# Reading the interface between a minibinder and a TraI domain-containing protein

We start with a minibinder of 77 residues, made of three helices and a short strand, draped across its target, a TraI domain-containing protein from Lonsdalea populi. Every structure and binding outcome here comes from computational prediction, not measurement.

Our target: MEQDFGSGSSQTLTRPASSLPEQLLSALRELVRAEFKLSNPSSGSDGWLTDDALWLISKTTADRARAWLLQQGVTSVPESNVRLFDEMQAHGLIVPTQDGKAVWSCTVTADSGWTPGRPLTLLRLAPSRI

Our starting design: DDDDEEDDATFAKEYLKERGELSPKSKLPQYEITDVVAFSEEDQKAFRALLDGEEDVPFSNPKAREYAIRFYKRYFQ

The two are predicted to dock like this:
Amino acid sequence: MEQDFGSGSSQTLTRPASSLPEQLLSALRELVRAEFKLSNPSSGSDGWLTDDALWLISKTTADRARAWLLQQGVTSVPESNVRLFDEMQAHGLIVPTQDGKAVWSCTVTADSGWTPGRPLTLLRLAPSRI
Amino acid sequence: DDDDEEDDATFAKEYLKERGELSPKSKLPQYEITDVVAFSEEDQKAFRALLDGEEDVPFSNPKAREYAIRFYKRYFQ
Repeated sequence: MEQDFGSGSSQTLTRPASSLPEQLLSALRELVRAEFKLSNPSSGSDGWLTDDALWLISKTTADRARAWLLQQGVTSVPESNVRLFDEMQAHGLIVPTQDGKAVWSCTVTADSGWTPGRPLTLLRLAPSRI
Repeated sequence: DDDDEEDDATFAKEYLKERGELSPKSKLPQYEITDVVAFSEEDQKAFRALLDGEEDVPFSNPKAREYAIRFYKRYFQ
């Protein structure tokens, strides 16, 4: 008796919601690419570009990444910034300090002489692989 | 309420508190960033175009172009 049908797949592959780290990577990438104002010499910036890193204001990045993910329909985003940064750090999205902290307290001075005039709490965006 | 939601000192204190590491000795190490490149409005637009994969994007600041290209290679390659 031969098989009548190979299979009647009612669904091809349906991907459930991406994992939180994948969602956070997408959010960070889009924020940097399209929304963040970087290294502005005379007004507020969301981050600063150096020779070897992109530095992002921690609170701004968390708030906007959370907002962006909500806009995409993601419902599992941690309310706690610590949890959010821990996820970013655990999956290599940001570079921790030597003490294992997700955030860096930095004084910033641009080549133009501009400075916010006080320390900022920054994330250091990790290099990524395509 | 008049909390400084963008105050970095307050944010760092809250971060340490949530980690259970807030004490008189607990504070984030202090770092100095002095090699920040300036982006004009046109450099910001050029940076975004570069990240979209455009070539020969004009920057008004040549150093900004140099740093942006390094970032693109590190982050997008």

The binder's first helix lays Phe11 and Tyr15 against the surface around target Phe85. Its strand pairs, backbone to backbone, with target Ser105, Thr107 and Thr109, and the following loop runs along target Ser39 and Leu49. The second and third helices meet the region around target Val32 and Arg33.

Each candidate adds mutations to the best binder so far, which we call the working design, and is compared with it.

## The helices and the strand

We begin with F11H and Q30V. In the first helix, Phe11 touches target Ser58, Lys59, Asn81 and Phe85, while Gln30, just before the strand, hydrogen-bonds to target Ser105 and touches Pro119. Carrying both mutations, the binder is predicted to attach about as firmly, so we keep the starting design. Histidine retains only Lys59, and valine only Pro119. The contacts don't explain why these losses cost so little.

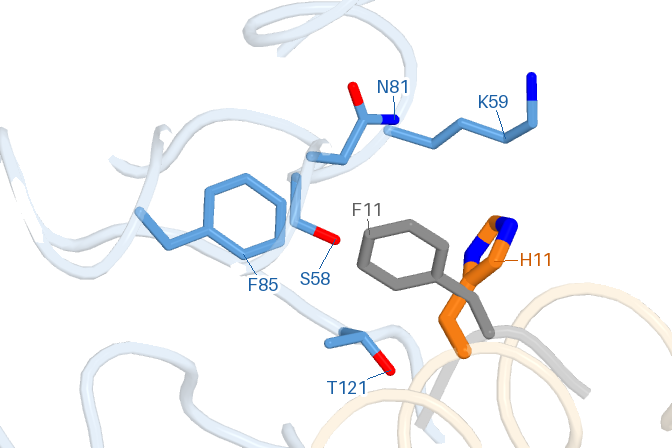
F11H beside target Ser58, Lys59, Asn81 and Phe85, with the old side chain in gray, the new one in orange and target residues in blue. The close-ups each come from a single predicted structure, whose polar contacts are dashed; the text goes by what most predictions agree on, which may be fewer bonds.

Now take F76W, in the third helix, where phenylalanine rests against target Arg29. Once it is introduced, the design becomes a tighter binder in the prediction, and this is our new working design. Tryptophan covers target Arg29, Val32 and Arg33, and its backbone hydrogen-bonds to Arg29. The larger ring probably buries more of this target helix, where arginine stems and valine offer nonpolar surface.

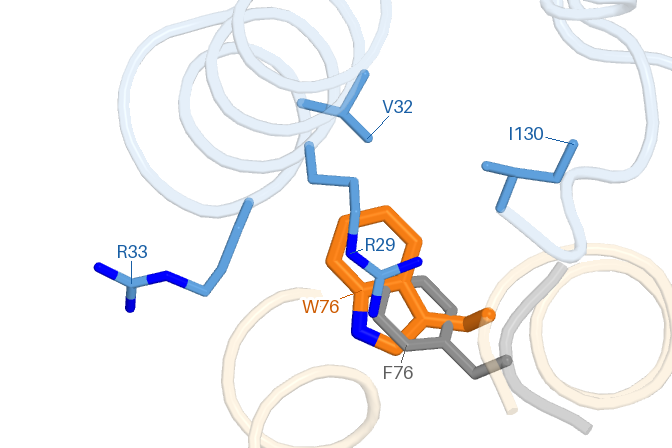
F76W with target Arg29, Val32, Arg33 and Ile130.

D52S replaces a second-helix aspartate that forms a salt bridge with target Arg33. Predicted binding is flat against the working design, so the aspartate stays. Serine hydrogen-bonds to the same arginine, which suggests that a neutral polar partner is enough.

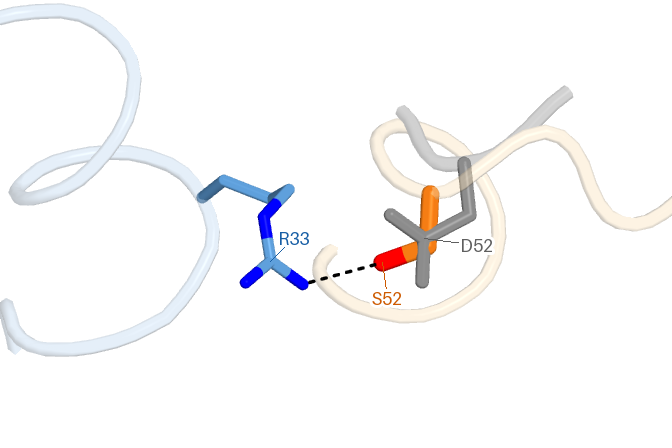
D52S next to target Arg33.

Consider R19F with Y67F. Arg19, in the first helix, pairs with target Asp86 and touches Lys101; Tyr67, in the third, lies on target Leu49, Thr50 and Asp51. This candidate is computed to perform on par with the working design and is set aside. Phe19 finds no lasting partner, while Phe67 keeps all its neighbours. Apparently neither the salt bridge nor the hydroxyl is essential.

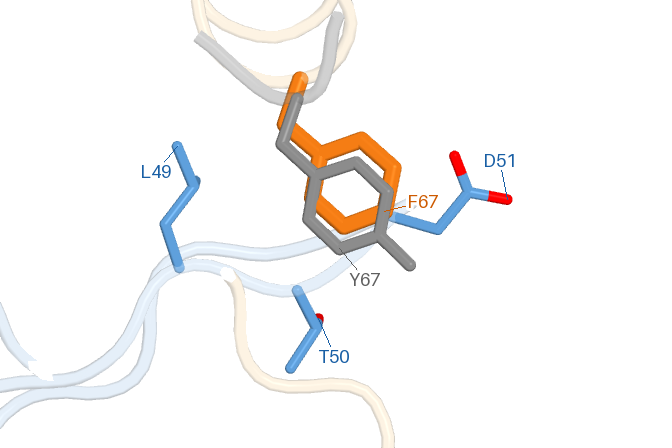
Y67F against target Leu49, Thr50 and Asp51.

D8S changes a first-helix aspartate that leans on target Leu120. Carrying it, the binder is expected to attach with much the same firmness, and the working design stands. Serine's backbone hydrogen-bonds to target Thr121 while the leucine contact goes, plausibly an even trade.

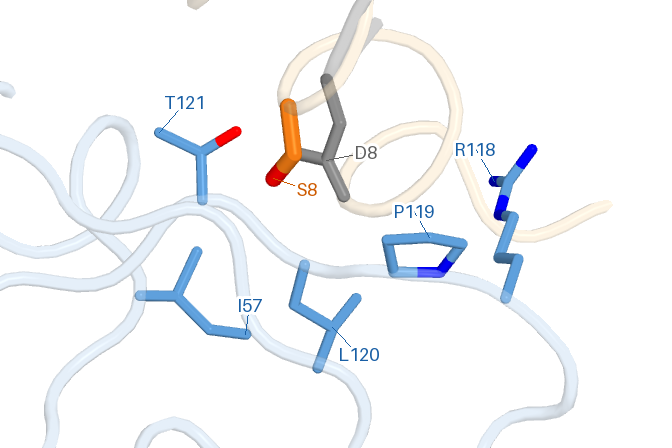
D8S near target Arg118, Pro119, Leu120 and Thr121.

On the strand, I33V trims an isoleucine that sits against target Trp55, Cys106 and Val108 and pairs with Thr107 and Thr109. The modelled binder becomes neither tighter nor weaker, so we keep isoleucine. Valine makes the same contacts, probably because it too is branched, nonpolar and comfortable in a strand.

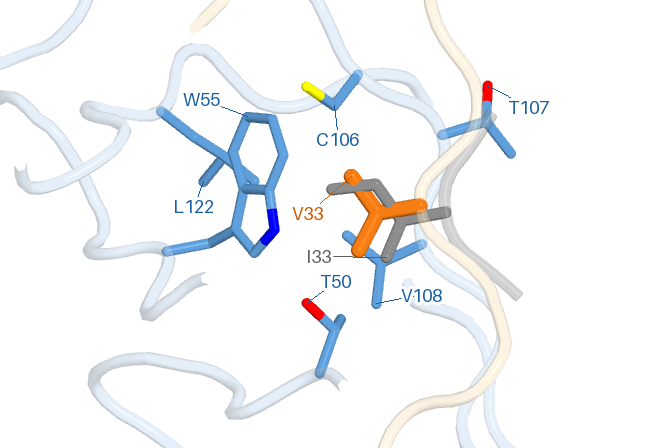
I33V among target Trp55, Cys106, Thr107 and Val108.

## The central loop and the helices on either side

What about F71H with W76Y, both in the third helix? Phe71 touches target Val32, Leu49 and Leu54, and Trp76 covers target Arg29, Val32 and Arg33. Predicted binding is down against the working design, and we drop the pair. Histidine turns to target Asp51 and Asp52, while tyrosine loses Val32. Both give up nonpolar contact, a likely cost, though we cannot divide the blame.

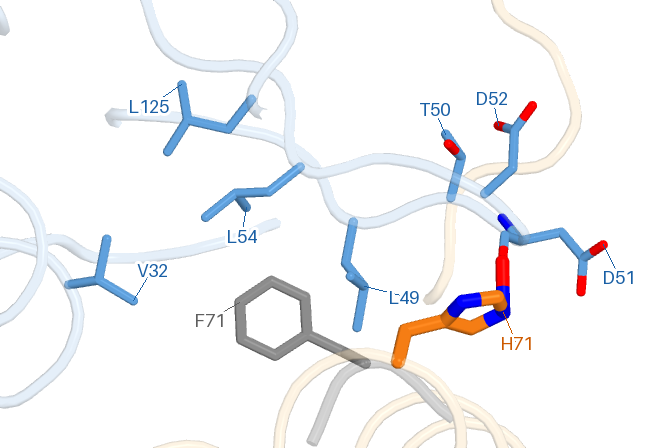
F71H with target Val32, Leu49, Asp51, Asp52 and Leu54.

Next come V37K and R48I. In the central loop, Val37 rests on target Leu49 and hydrogen-bonds through its backbone to Ser39 and Leu49. In the second helix, Arg48 touches target Ala34, close to the similarly charged Arg33. This candidate is predicted to perform worse than the working design, so neither mutation is kept. Lys37 loses valine's bonds and only grazes the target, while Ile48 meets target Leu38. A charge at this nonpolar spot may unseat the loop, although this pair alone cannot establish that.

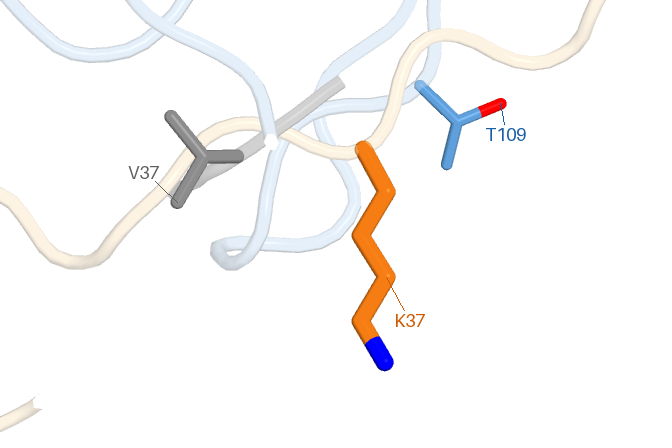
V37K near target Thr109, with the old binder laid onto the new pose.

A12G and E18F take us to the first helix. Ala12 just brushes target Thr121, and Glu18 hydrogen-bonds to target Ser80 and touches Val82. With both, the binder is expected to hold about as firmly, and we leave them behind. Neither new residue keeps a partner, but binder Tyr15 gains hydrogen bonds to target Thr50 and Asp52, so a shifted pose may compensate.

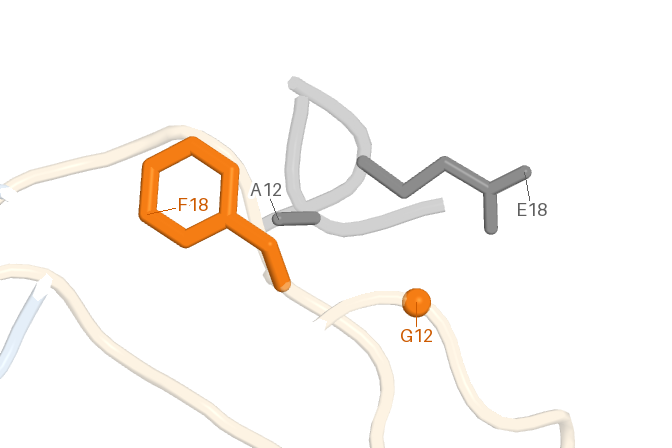
E18F and A12G, with the old binder laid onto the new pose and no target residue close enough to draw.

F11L removes the ring that contacts target Ser58, Lys59, Asn81, Phe85 and Thr121. Once it is introduced, predicted binding is neither tighter nor weaker, and phenylalanine stays. Leucine still reaches Ser58, Lys59 and Phe85. Together with the earlier histidine, this suggests a forgiving position.

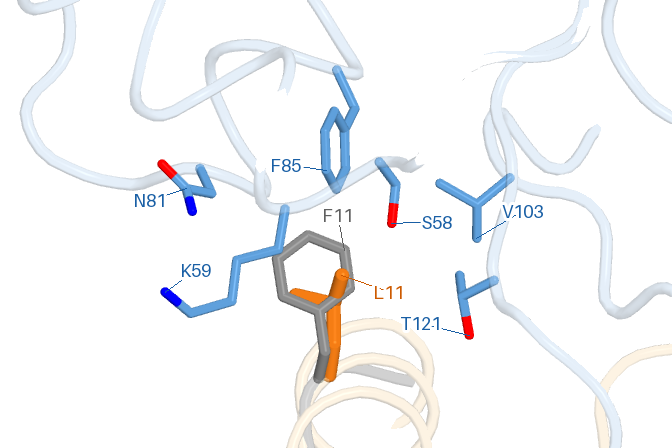
F11L with target Ser58, Lys59, Asn81, Phe85 and Thr121.

Now pair F39Y with F71M. The loop's Phe39 lies against target Leu38, Ser39 and Leu49, and Phe71 against target Val32, Leu49 and Leu54. Computed binding is sharply down against the working design, which we retain. Tyr39 keeps its backbone bond to Ser39 but rests only on Leu49. Met71 keeps Leu49 and Leu54, loses Val32 and picks up target Asp52 and Ala53. Both phenylalanines may fit this nonpolar surface better than their replacements, but the contacts don't fully explain so large a drop.

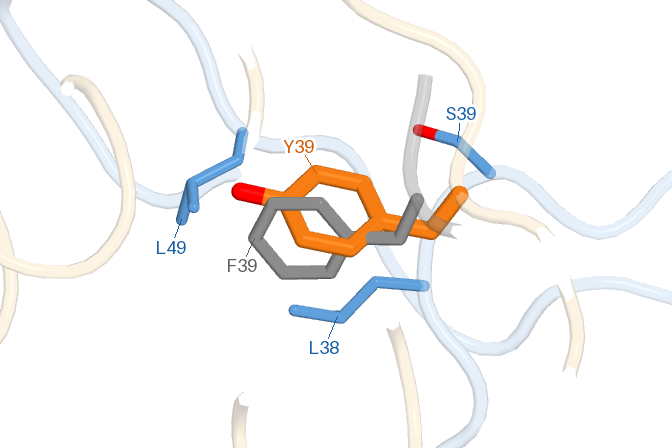
F39Y beside target Leu38, Ser39 and Leu49.

In the second helix we try R48I and L51G. Arg48 touches target Ala34, and Leu51 lies along target Arg33. The candidate's predicted performance is on par with the working design, so nothing changes. Ile48 now meets Arg33, and glycine's backbone hydrogen-bonds to it, perhaps making up for the leucine. Since R48I is tolerated here, V37K becomes the likelier cause of the earlier decline.

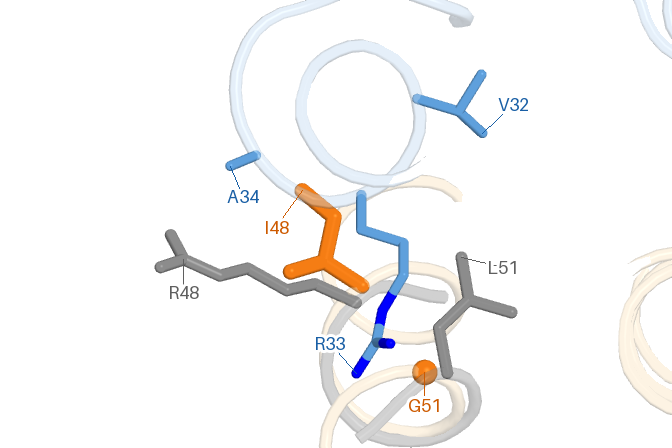
R48I and L51G along target Val32, Arg33 and Ala34.

E32L comes with Y67T. The strand's Glu32 hardly reaches target Thr107, while Tyr67 spans target Leu49, Thr50 and Asp51. Carrying these, the modelled binder attaches with about equal firmness, and we pass them over. Leucine settles against Thr107, and threonine keeps only Leu49. A gain may offset a loss, or neither may matter much.

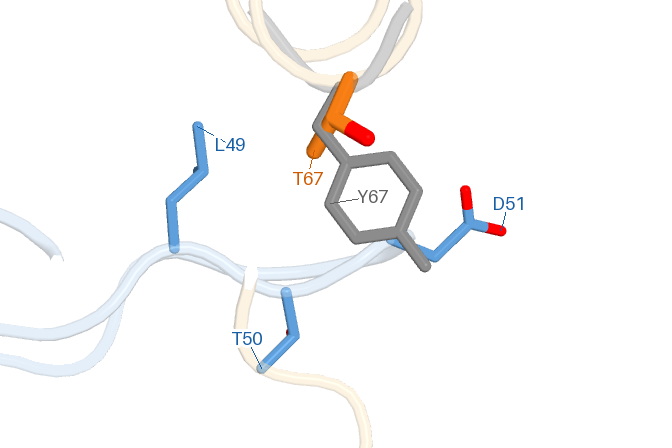
Y67T with target Leu49, Thr50 and Asp51.

Then we have E5D and F39A. Glu5, in the first helix, touches target Arg118, and Phe39 covers target Leu38, Ser39 and Leu49. With both introduced, the design is predicted to become a weaker binder, so we discard them. Asp5 has no stable contact, and Ala39 holds Ser39 but loses both leucines. The missing ring is the likelier cause, since other candidates lose the Arg118 contact without penalty.

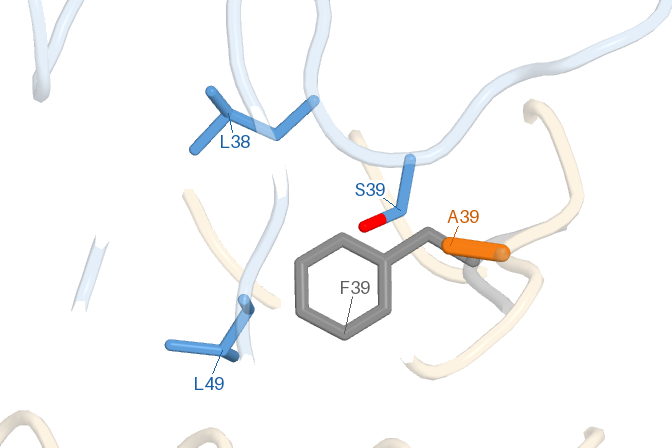
F39A facing target Leu38, Ser39 and Leu49.

## Along the target's strands and neighbouring loops

V36H alters a loop valine that touches target Trp48 and Ala110. Predicted binding is level with the working design, and valine stays. Histidine contacts target Trp48 and Val108 and hydrogen-bonds to the backbone of Thr109. Meanwhile, the side chain of binder Val37 slips off target Leu49, which may cancel any gain.

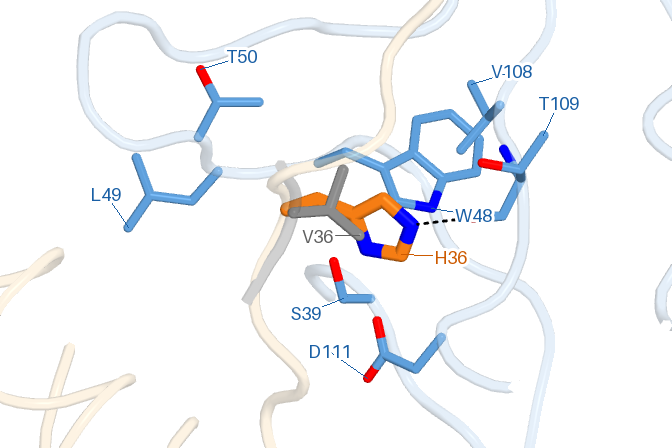
V36H among target Trp48, Leu49, Val108 and Thr109.

Now combine D8S with A38L. Asp8 leans on target Leu120, and the loop's Ala38 touches target Pro41. This candidate is predicted to perform better than the working design, and takes its place. Ser8 touches target Leu120 and Thr121 and hydrogen-bonds to the latter. The binder's new Leu38 keeps Pro41 and extends to target Ala110 and Trp114. Because D8S alone makes little difference, the gain probably comes from leucine filling this nonpolar patch, though the two mutations may cooperate.

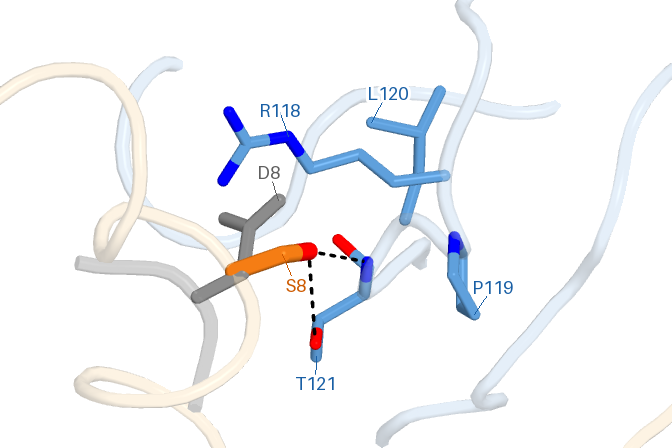
D8S with target Arg118, Pro119, Leu120 and Thr121.

On this background we try I33V with E41K. Ile33 still sits against target Trp55, Cys106 and Val108, and Glu41, in the second helix, skims target Asn40. Carrying both, the binder is expected to attach about as firmly, so neither is adopted. Valine again preserves the strand's contacts, and lysine has no regular partner. Position 41 seems peripheral.

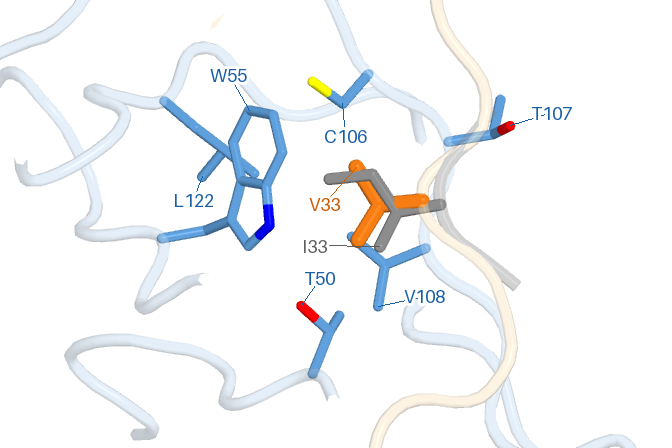
I33V beside target Trp55, Cys106, Thr107 and Val108.

Take Q30M and R74A. Gln30 hydrogen-bonds to target Ser105 and touches Pro119, while Arg74, in the third helix, bonds to the backbone of target Asp51. Once they are introduced, the computed binder is neither tighter nor weaker, and the working design stands. Methionine lies across target Ser105, Cys106, Thr107 and Pro119, whereas alanine makes only glancing contact. Added packing may balance the lost hydrogen bonds.

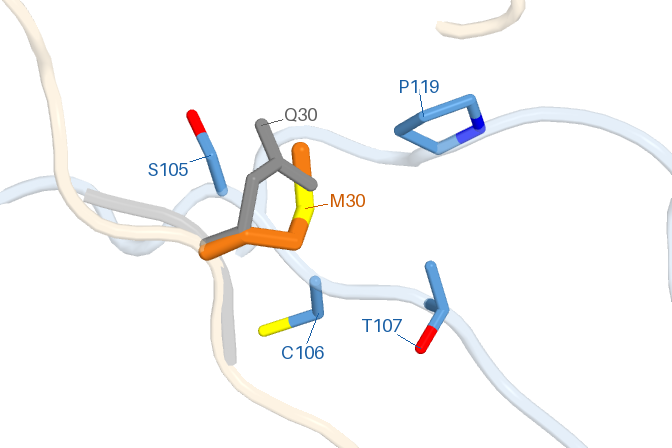
Q30M with target Ser105, Cys106, Thr107 and Pro119.

What about F39M with E41V? Phe39 covers target Leu38, Ser39 and Leu49, and Glu41 skims target Asn40. Predicted binding is flat, and we keep the working design. Val41 stays at the fringe, while Met39 loses Leu49 but retains Leu38, Ser39 and the backbone bond. Tyrosine and alanine both lose target Leu38, so reaching it may be what counts, though each was tested alongside another mutation.

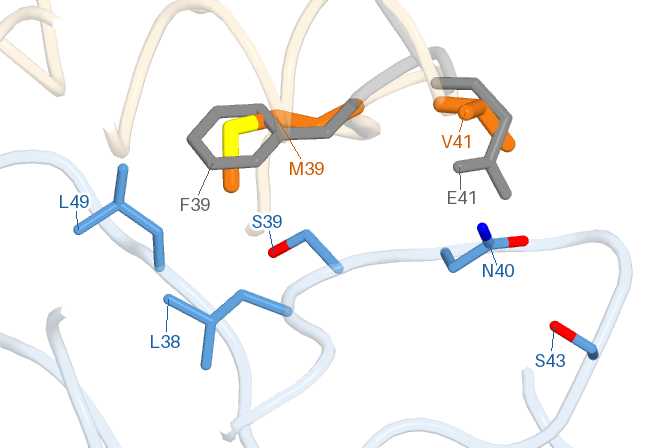
F39M and E41V near target Leu38, Ser39, Asn40 and Leu49.

## The whole interface

The best design overall carries D8S, A38L and F76W. It is predicted to bind better than the start, and its interface is modelled with confidence.

Its sequence: DDDDEEDSATFAKEYLKERGELSPKSKLPQYEITDVVLFSEEDQKAFRALLDGEEDVPFSNPKAREYAIRFYKRYWQ

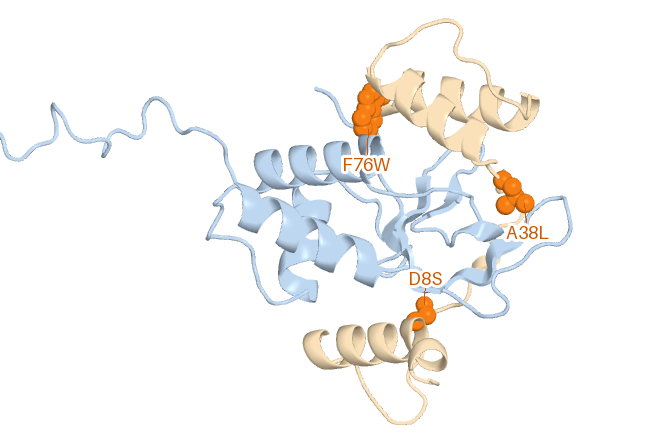
The final complex, with the target in pale blue, the binder in pale orange and the side chains that differ from the start as orange spheres.

So what does this target want? The predictions favor a binder whose strand and central loop pair with the target's backbone through positions 31, 33, 37 and 39, backed by nonpolar side chains. That means isoleucine or valine at 33, valine at 37, phenylalanine or methionine at 39, and phenylalanine nearby at 71. They also favor extra reach onto nonpolar surface: tryptophan at 76, and leucine at 38, accompanied by serine at 8.

Binder positions 11, 30 and 67 accept varied side chains, and the salt bridges from 19 and 52 each appear dispensable. The predictions argue against lysine at 37, alanine or tyrosine at 39, and histidine or methionine at 71. Each warning comes from paired mutations, but all point to the same place: keep the surface around target Val32, Leu38 and Leu49 covered with well-fitting nonpolar side chains.